Side-chain replacements in a minibinder against single-stranded DNA-binding protein

The target is single-stranded DNA-binding protein.

Target sequence: MITLKGTVSHLKVLKLSNSPLVYFQLDNQHCLIAKHSLNFLADVENGMQVIVGGQFNSRNQFVAAKYAVLGKTRIMIDMENFQQSHSIS

Starting binder: SEEERRFIEELAEFAAEKAKEKAKRYLPPEEAAKSRKDSRVLDEAVEEFYRLMVRILTAMFATGNYDYNEVAYSQ

Computed backbone of the complex, before any changes:
Amino acid sequence: MITLKGTVSHLKVLKLSNSPLVYFQLDNQHCLIAKHSLNFLADVENGMQVIVGGQFNSRNQFVAAKYAVLGKTRIMIDMENFQQSHSIS
Amino acid sequence: SEEERRFIEELAEFAAEKAKEKAKRYLPPEEAAKSRKDSRVLDEAVEEFYRLMVRILTAMFATGNYDYNEVAYSQ
Repeated sequence: MITLKGTVSHLKVLKLSNSPLVYFQLDNQHCLIAKHSLNFLADVENGMQVIVGGQFNSRNQFVAAKYAVLGKTRIMIDMENFQQSHSIS
Repeated sequence: SEEERRFIEELAEFAAEKAKEKAKRYLPPEEAAKSRKDSRVLDEAVEEFYRLMVRILTAMFATGNYDYNEVAYSQ
């Protein structure tokens, strides 16, 4: 398994299914993720730094099987805001 | 406790709705038109995400570790 680190950009859902096929760039590397891809979409936004684990396919795209966000994930921020809104109201 | 479980489920539902919204946000318009008949398949992915979120949040409350990244990684 190869590990890459970089900044996410160009997030796009290529195919909607029970395991959505998601495309993104990690710096200049074309990447795909299908495993846990809805989790990825929830955790990650363009401009975030992530570490991905996976391998290259025959088309020189990096197919990620794992990921970790460096810092707070988008879903953490959203859940914290949700809690604050309900506490205030 | 019952209050914690209800809170966990409410947060998990919120997170699942956000995940669904983001999947639709990053879906190109041409693919969105095609997938209108296939909305059921996204619902399956969202349900799996919901169950994962319940598991993560339950672990956070059970261990007293509220570091989402650390707990989620261990699941």

All structures here are computed rather than measured, so read every effect on binding as a prediction.

Were the binder to take on F7I and K22T, the predicted result would be essentially no change in binding. Binder position 7 moves from target Q83 to F82. The shorter T22 keeps its contact and backbone hydrogen bond with target L41, but gives up lysine's hydrogen bond to V44 and salt bridge with E45. The pose also shifts, and new contacts with target A42 may offset those losses. The start remains the running best.

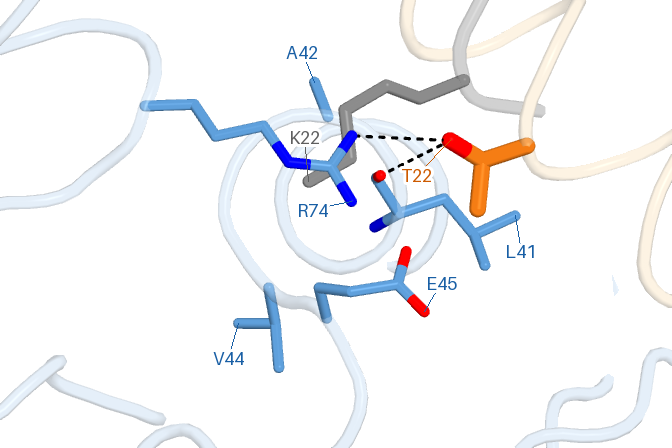
K22T beside target L41, V44 and E45, with the old side chain in gray, the new one in orange and target residues in blue. These views use one predicted model apiece and draw its polar contacts as dashes; the text counts only contacts that most of the models share.

Next is Y26S, predicted to be looser than the running best. Binder Y26, at the end of helix 1, rests against target L11, hydrogen-bonds to E45 and pairs backbone to backbone with V13. The serine candidate cannot be placed reliably on the target. Serine could still make the backbone bond, so the missing nonpolar bulk is the likelier cause.

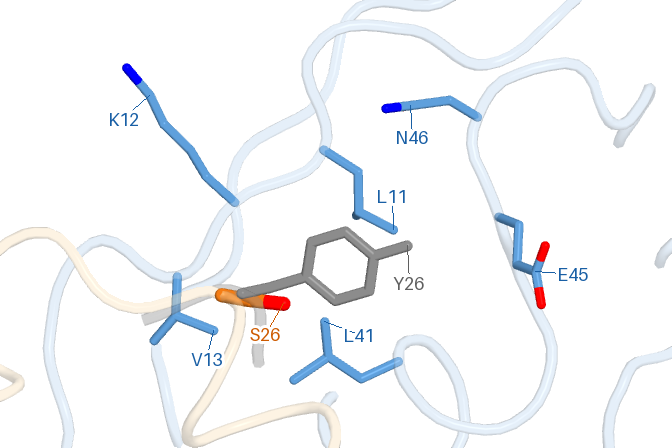
Y26S with target L11, K12, V13 and E45.

With A19S in place, the target is expected to be engaged worse than by the running best. Binder A19 in helix 1 touches target L38, and with serine there is no dependable bound arrangement to inspect. A hydroxyl facing leucine may have to shed water without finding a hydrogen-bond partner in return. Alanine stays.

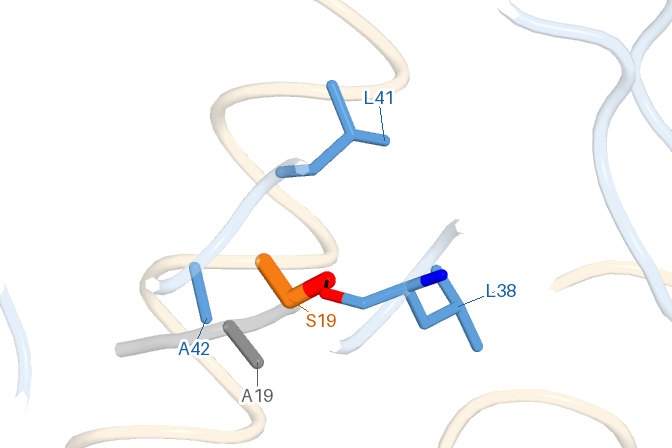
A19S near target L38, L41 and A42.

Within the binder, the M53W change greatly decreases its predicted affinity for the target. Binder M53 in helix 3 meets target M79, while the tryptophan candidate has no clear binding position. Methionine can bend to fit between helices, and a large, rigid ring plausibly cannot fit the same space. The replacement is dropped.

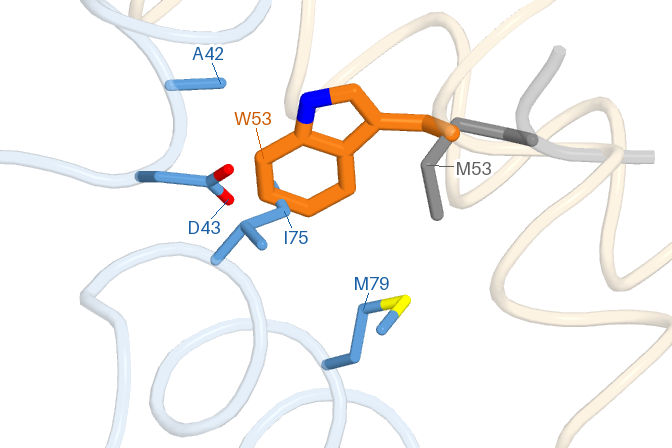
M53W laid onto the earlier design's pose, near target A42, D43, I75 and M79.

Relative to the running best, F14Y with K22I greatly weakens the modelled association. Binder F14 lies against target D78, M79 and F82, and binder K22 bonds to target L41, V44 and E45. The pair adds a hydroxyl to the first site and removes all side-chain hydrogen bonding from the second. Either could hurt, but the resulting pose is too uncertain to tell, and neither is kept.

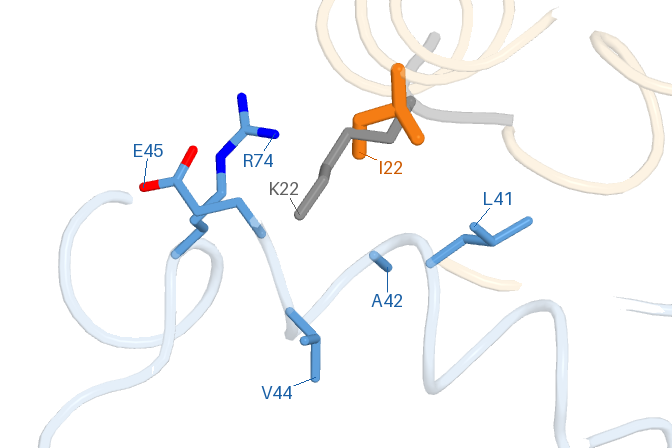
K22I beside target L41, V44 and E45.

There is reason to expect that F49N makes binding neither stronger nor weaker. Binder F49 in helix 3 covers target N39 and A42; asparagine instead touches L38 and hydrogen-bonds to N39. Elsewhere, binder E31 picks up target K15 and L16, while binder M53 loses target M79. The gains and losses seem to balance, and the running best keeps F49.

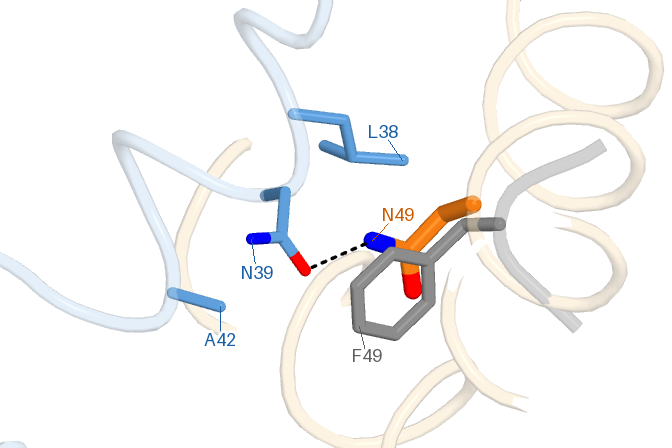
F49N with target L38, N39 and A42.

Were the binder to take on A45N, the expected result would be a loss of binding. Binder A45 sits against N18 in a target loop, and the asparagine candidate yields no trustworthy pose. My reading is that helix 3 passes too close to this loop to accommodate a larger polar side chain. A45 is retained.

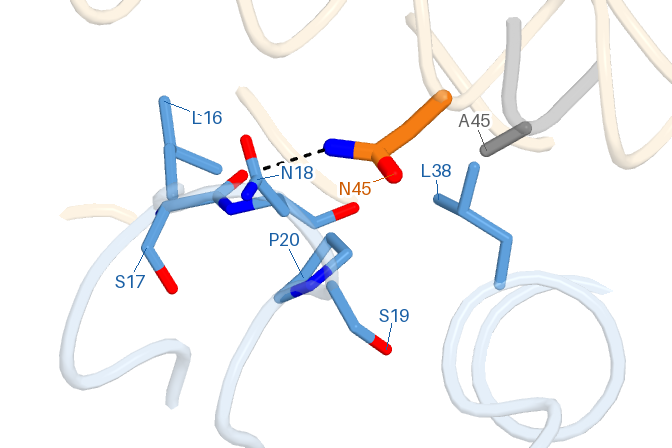
A45N beside the target loop from L16 to P20.

For V46W, the prediction is a looser complex than the running best. Binder V46 contacts target L38, the same leucine that binder A19 touches. Where the tryptophan candidate would sit is unresolved. Both side chains are hydrophobic, so crowding is a more natural explanation than polarity, and valine stays.

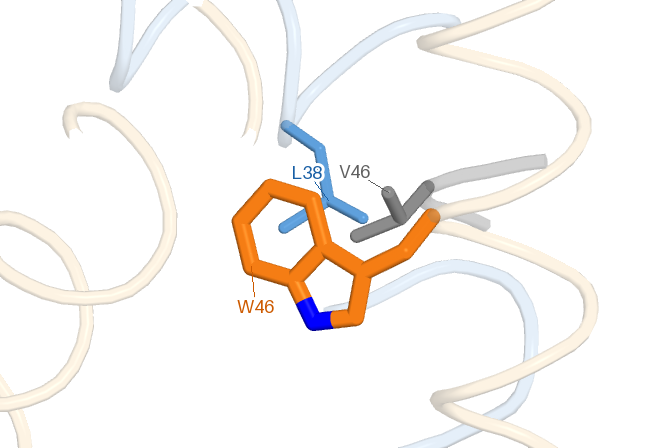
V46W next to target L38.

With L11F in place, the target is predicted to be engaged better than by the running best. Binder L11 in helix 1 reaches only target F82, whereas phenylalanine spreads across I75, D78, M79 and F82. The ring appears to fill out this largely nonpolar helix face. Binder K18 gains a salt bridge with target D78, though it also nears the like-charged R74, and binder R25 and Y26 lose their bonds to target E45. L11F is carried forward.

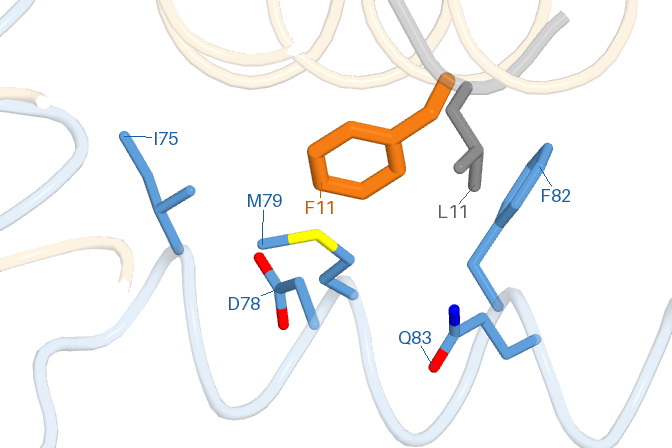
L11F against target I75, D78, M79 and F82.

Within the binder, the F14E and Y68R changes together leave predicted affinity about where it is. Binder E14 still touches target F82. In helix 4, R68 keeps target M76 but exchanges tyrosine's contacts with I75 and M79 for a salt bridge with D43. A charge pair may be making up for lost hydrophobic contact, though the individual effects cannot be separated. Neither replacement is adopted.

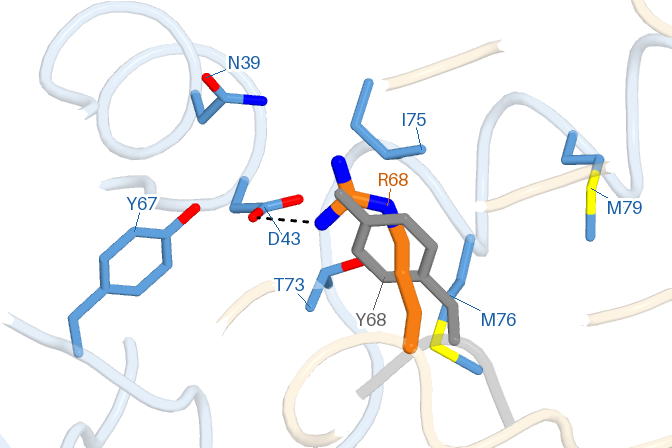
Y68R among target D43, I75, M76 and M79.

Relative to the running best, Y26L with A72L greatly strengthens the computed association. Binder L26 preserves tyrosine's contacts with target L11 and K12 and the backbone bond to V13. Binder A72 has no consistent partner, but leucine there reaches target H36, N39 and Y67. Nearby, binder Y68 and N69 gain hydrogen bonds to target N39 and D43, respectively. This suggests a better seated helix 4, although neither replacement is tested alone. Both are carried forward.

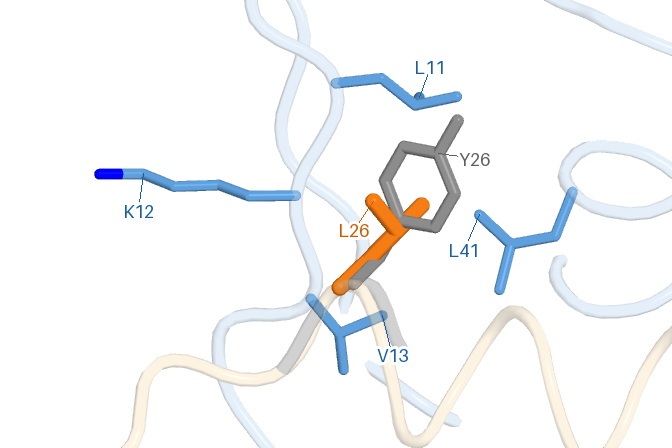
Y26L with target L11, K12 and V13.

There is reason to expect that Y73L makes binding weaker. Binder Y73 in helix 4 lies along target K66 and Y67 and hydrogen-bonds to the Y67 backbone. Leucine only grazes Y67 and A68, and binder N69 loses its bond to target D43. This target strand seems to call for tyrosine's reach and hydroxyl, so Y73 stays.

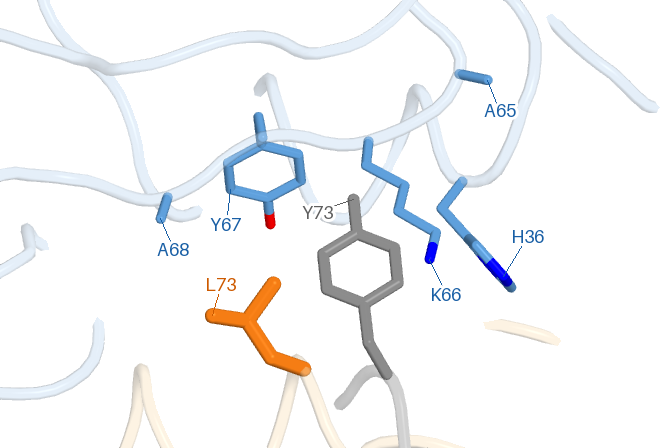
Y73L beside target K66, Y67 and A68.

Were the binder to take on F49V and L72R, the predicted result would be a loss of binding. Binder V49 holds target L38 and N39 but no longer reaches A42. Binder R72 forms a salt bridge with target D43 and a hydrogen bond to Y67, replacing leucine's fit against H36, N39 and Y67. The new polar bonds apparently do not repay the lost packing, though either replacement could be responsible. Both are dropped.

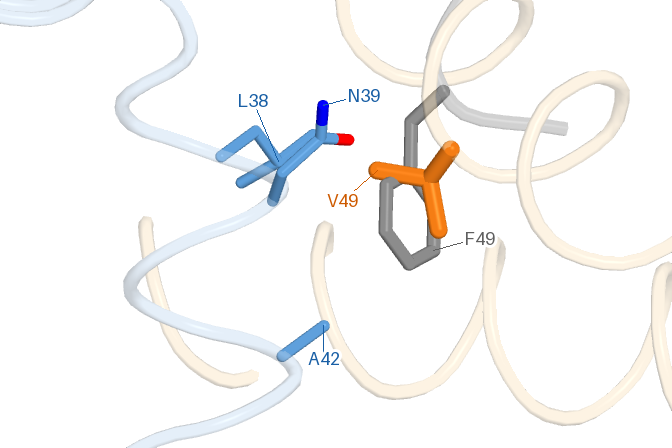
F49V near target L38, N39 and A42.

Next is P28T, predicted to be tighter than the running best. Binder P28, in the loop after helix 1, only brushes target V13. Threonine makes a backbone-to-backbone hydrogen bond with V13 and leans on L14, while binder E31 gains target K15 and the L16 backbone. Proline has no backbone NH and restricts the chain, so replacing it probably helps the loop pair with the target strand. P28T is carried forward.

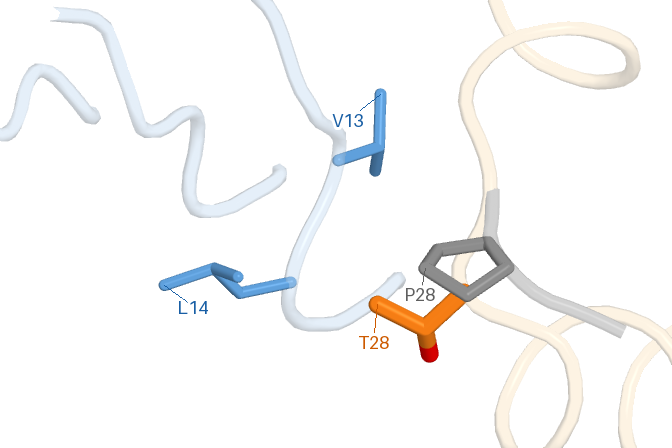
P28T alongside target V13 and L14.

With F11L in place, the target is expected to be engaged worse than by the running best. Back to leucine, binder position 11 holds target M79 and F82 but lets go of I75 and D78. This agrees with the earlier swap in the opposite direction and supports the idea that the ring's broader coverage matters. F11 stays.

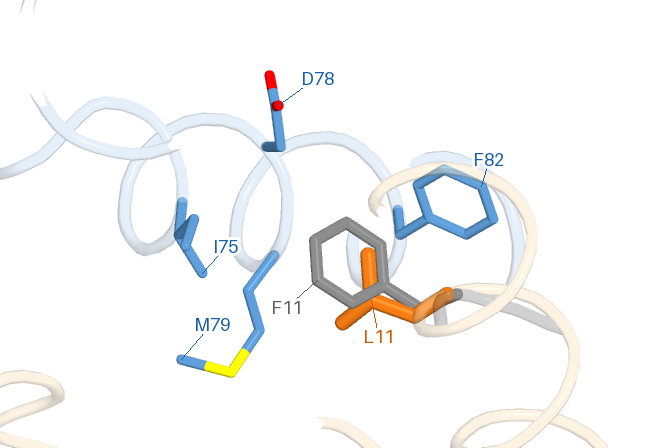
F11L against target I75, D78, M79 and F82.

Within the binder, the L52F change decreases its modelled affinity for the target. Binder position 52 in helix 3 touches target H36 with either side chain. Elsewhere, binder V41 loses target L16 and binder A45 regains target N18. These contacts do not really explain the decline, and leucine is kept.

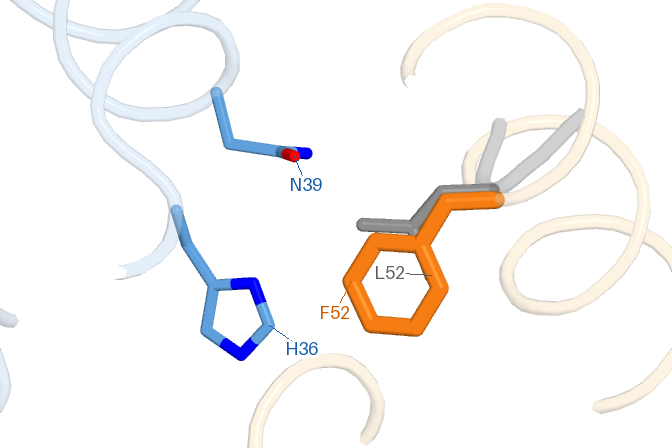
L52F near target H36 and N39.

Relative to the running best, which now includes T28, Y73L greatly weakens the predicted association. Binder Y73 here contacts target H36, K66 and Y67 and bonds to the Y67 backbone; leucine retains only K66. Binder N69 again loses its bond to target D43, and binder L72 comes off target H36. The tyrosine probably helps position its neighbors in helix 4, and it stays.

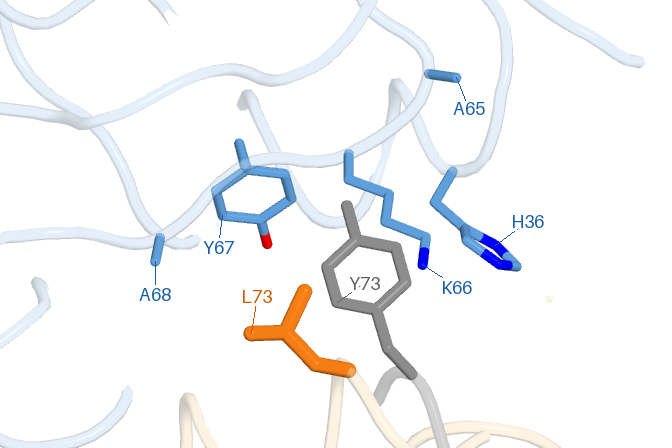
Y73L with target H36, K66 and Y67.

There is reason to expect that F49N with L52K makes binding much weaker. Binder N49 keeps target L38 but loses N39 and A42, this time with no hydrogen bond to N39. Binder K52 still touches target H36 and adds a hydrogen bond to it. Since F49N alone is about neutral in the starting design, a partly buried lysine charge is a suspect, but the surrounding binder has changed too, so the blame cannot be assigned. Neither is kept.

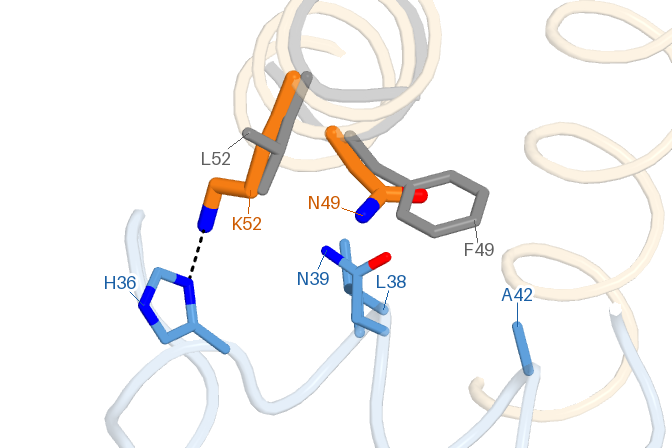
F49N and L52K with target H36, L38, N39 and A42.

Were the binder to take on E10L, the expected result would be no real change in binding. Binder position 10 in helix 1 touches target F82 as either glutamate or leucine. The more hydrophobic side chain finds no new partner, which may be why it adds nothing. E10 remains.

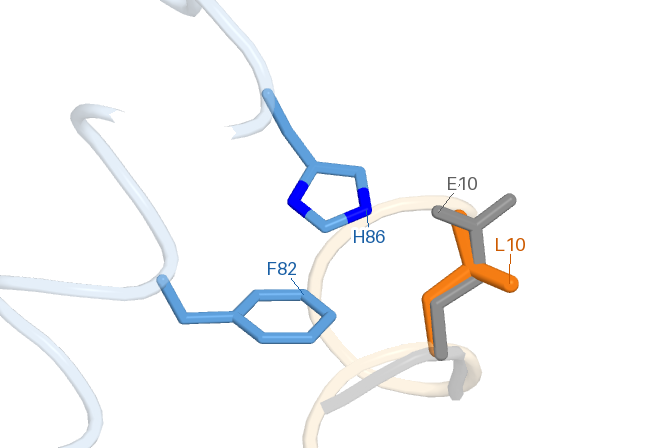
E10L beside target F82 and H86.

The best design overall carries L11F, Y26L, P28T and A72L. It is predicted to bind far better than the start, and its interface is modelled with confidence.

Final sequence: SEEERRFIEEFAEFAAEKAKEKAKRLLTPEEAAKSRKDSRVLDEAVEEFYRLMVRILTAMFATGNYDYNEVLYSQ

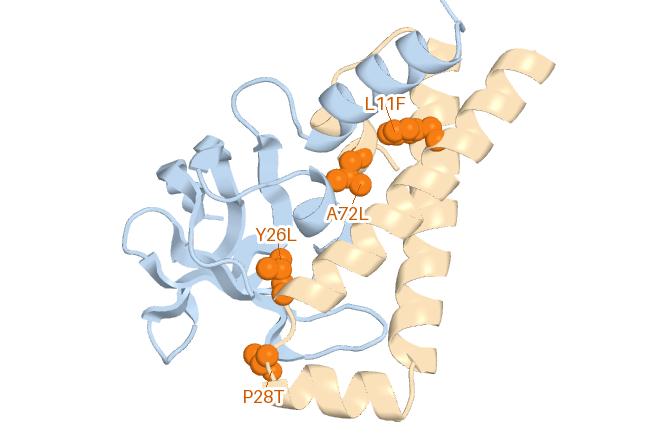
The whole final complex, with the target in pale blue, the binder in pale orange and the side chains of L11F, Y26L, P28T and A72L as orange spheres.

The predictions favor broad hydrophobic coverage of the target helix bearing I75, M79 and F82, with phenylalanine at binder position 11 supported by binder F7, F14 and M53. Along target K12 to L16, they favor backbone pairing: a sizeable nonpolar residue at binder position 26, threonine over proline at 28, and binder L27 and L42 against target L16. Around target H36, N39, K66 and Y67, they favor leucine at binder position 52 and tyrosine at 73, along with leucine at 72, whose benefit is seen only together with Y26L. Binder F49 covers target L38, N39 and A42, although asparagine is tolerated there in the starting design.

The predictions disfavor tryptophan at binder positions 46 and 53, polar replacements for the small A19 and A45, serine at 26 and leucine at 73. Extra salt bridges or side-chain hydrogen bonds are no guarantee of a gain, as the candidates carrying binder R68, R72 and K52 show. The preferred binder matches side-chain size to each nonpolar patch and leaves its backbone free to pair with the target strand.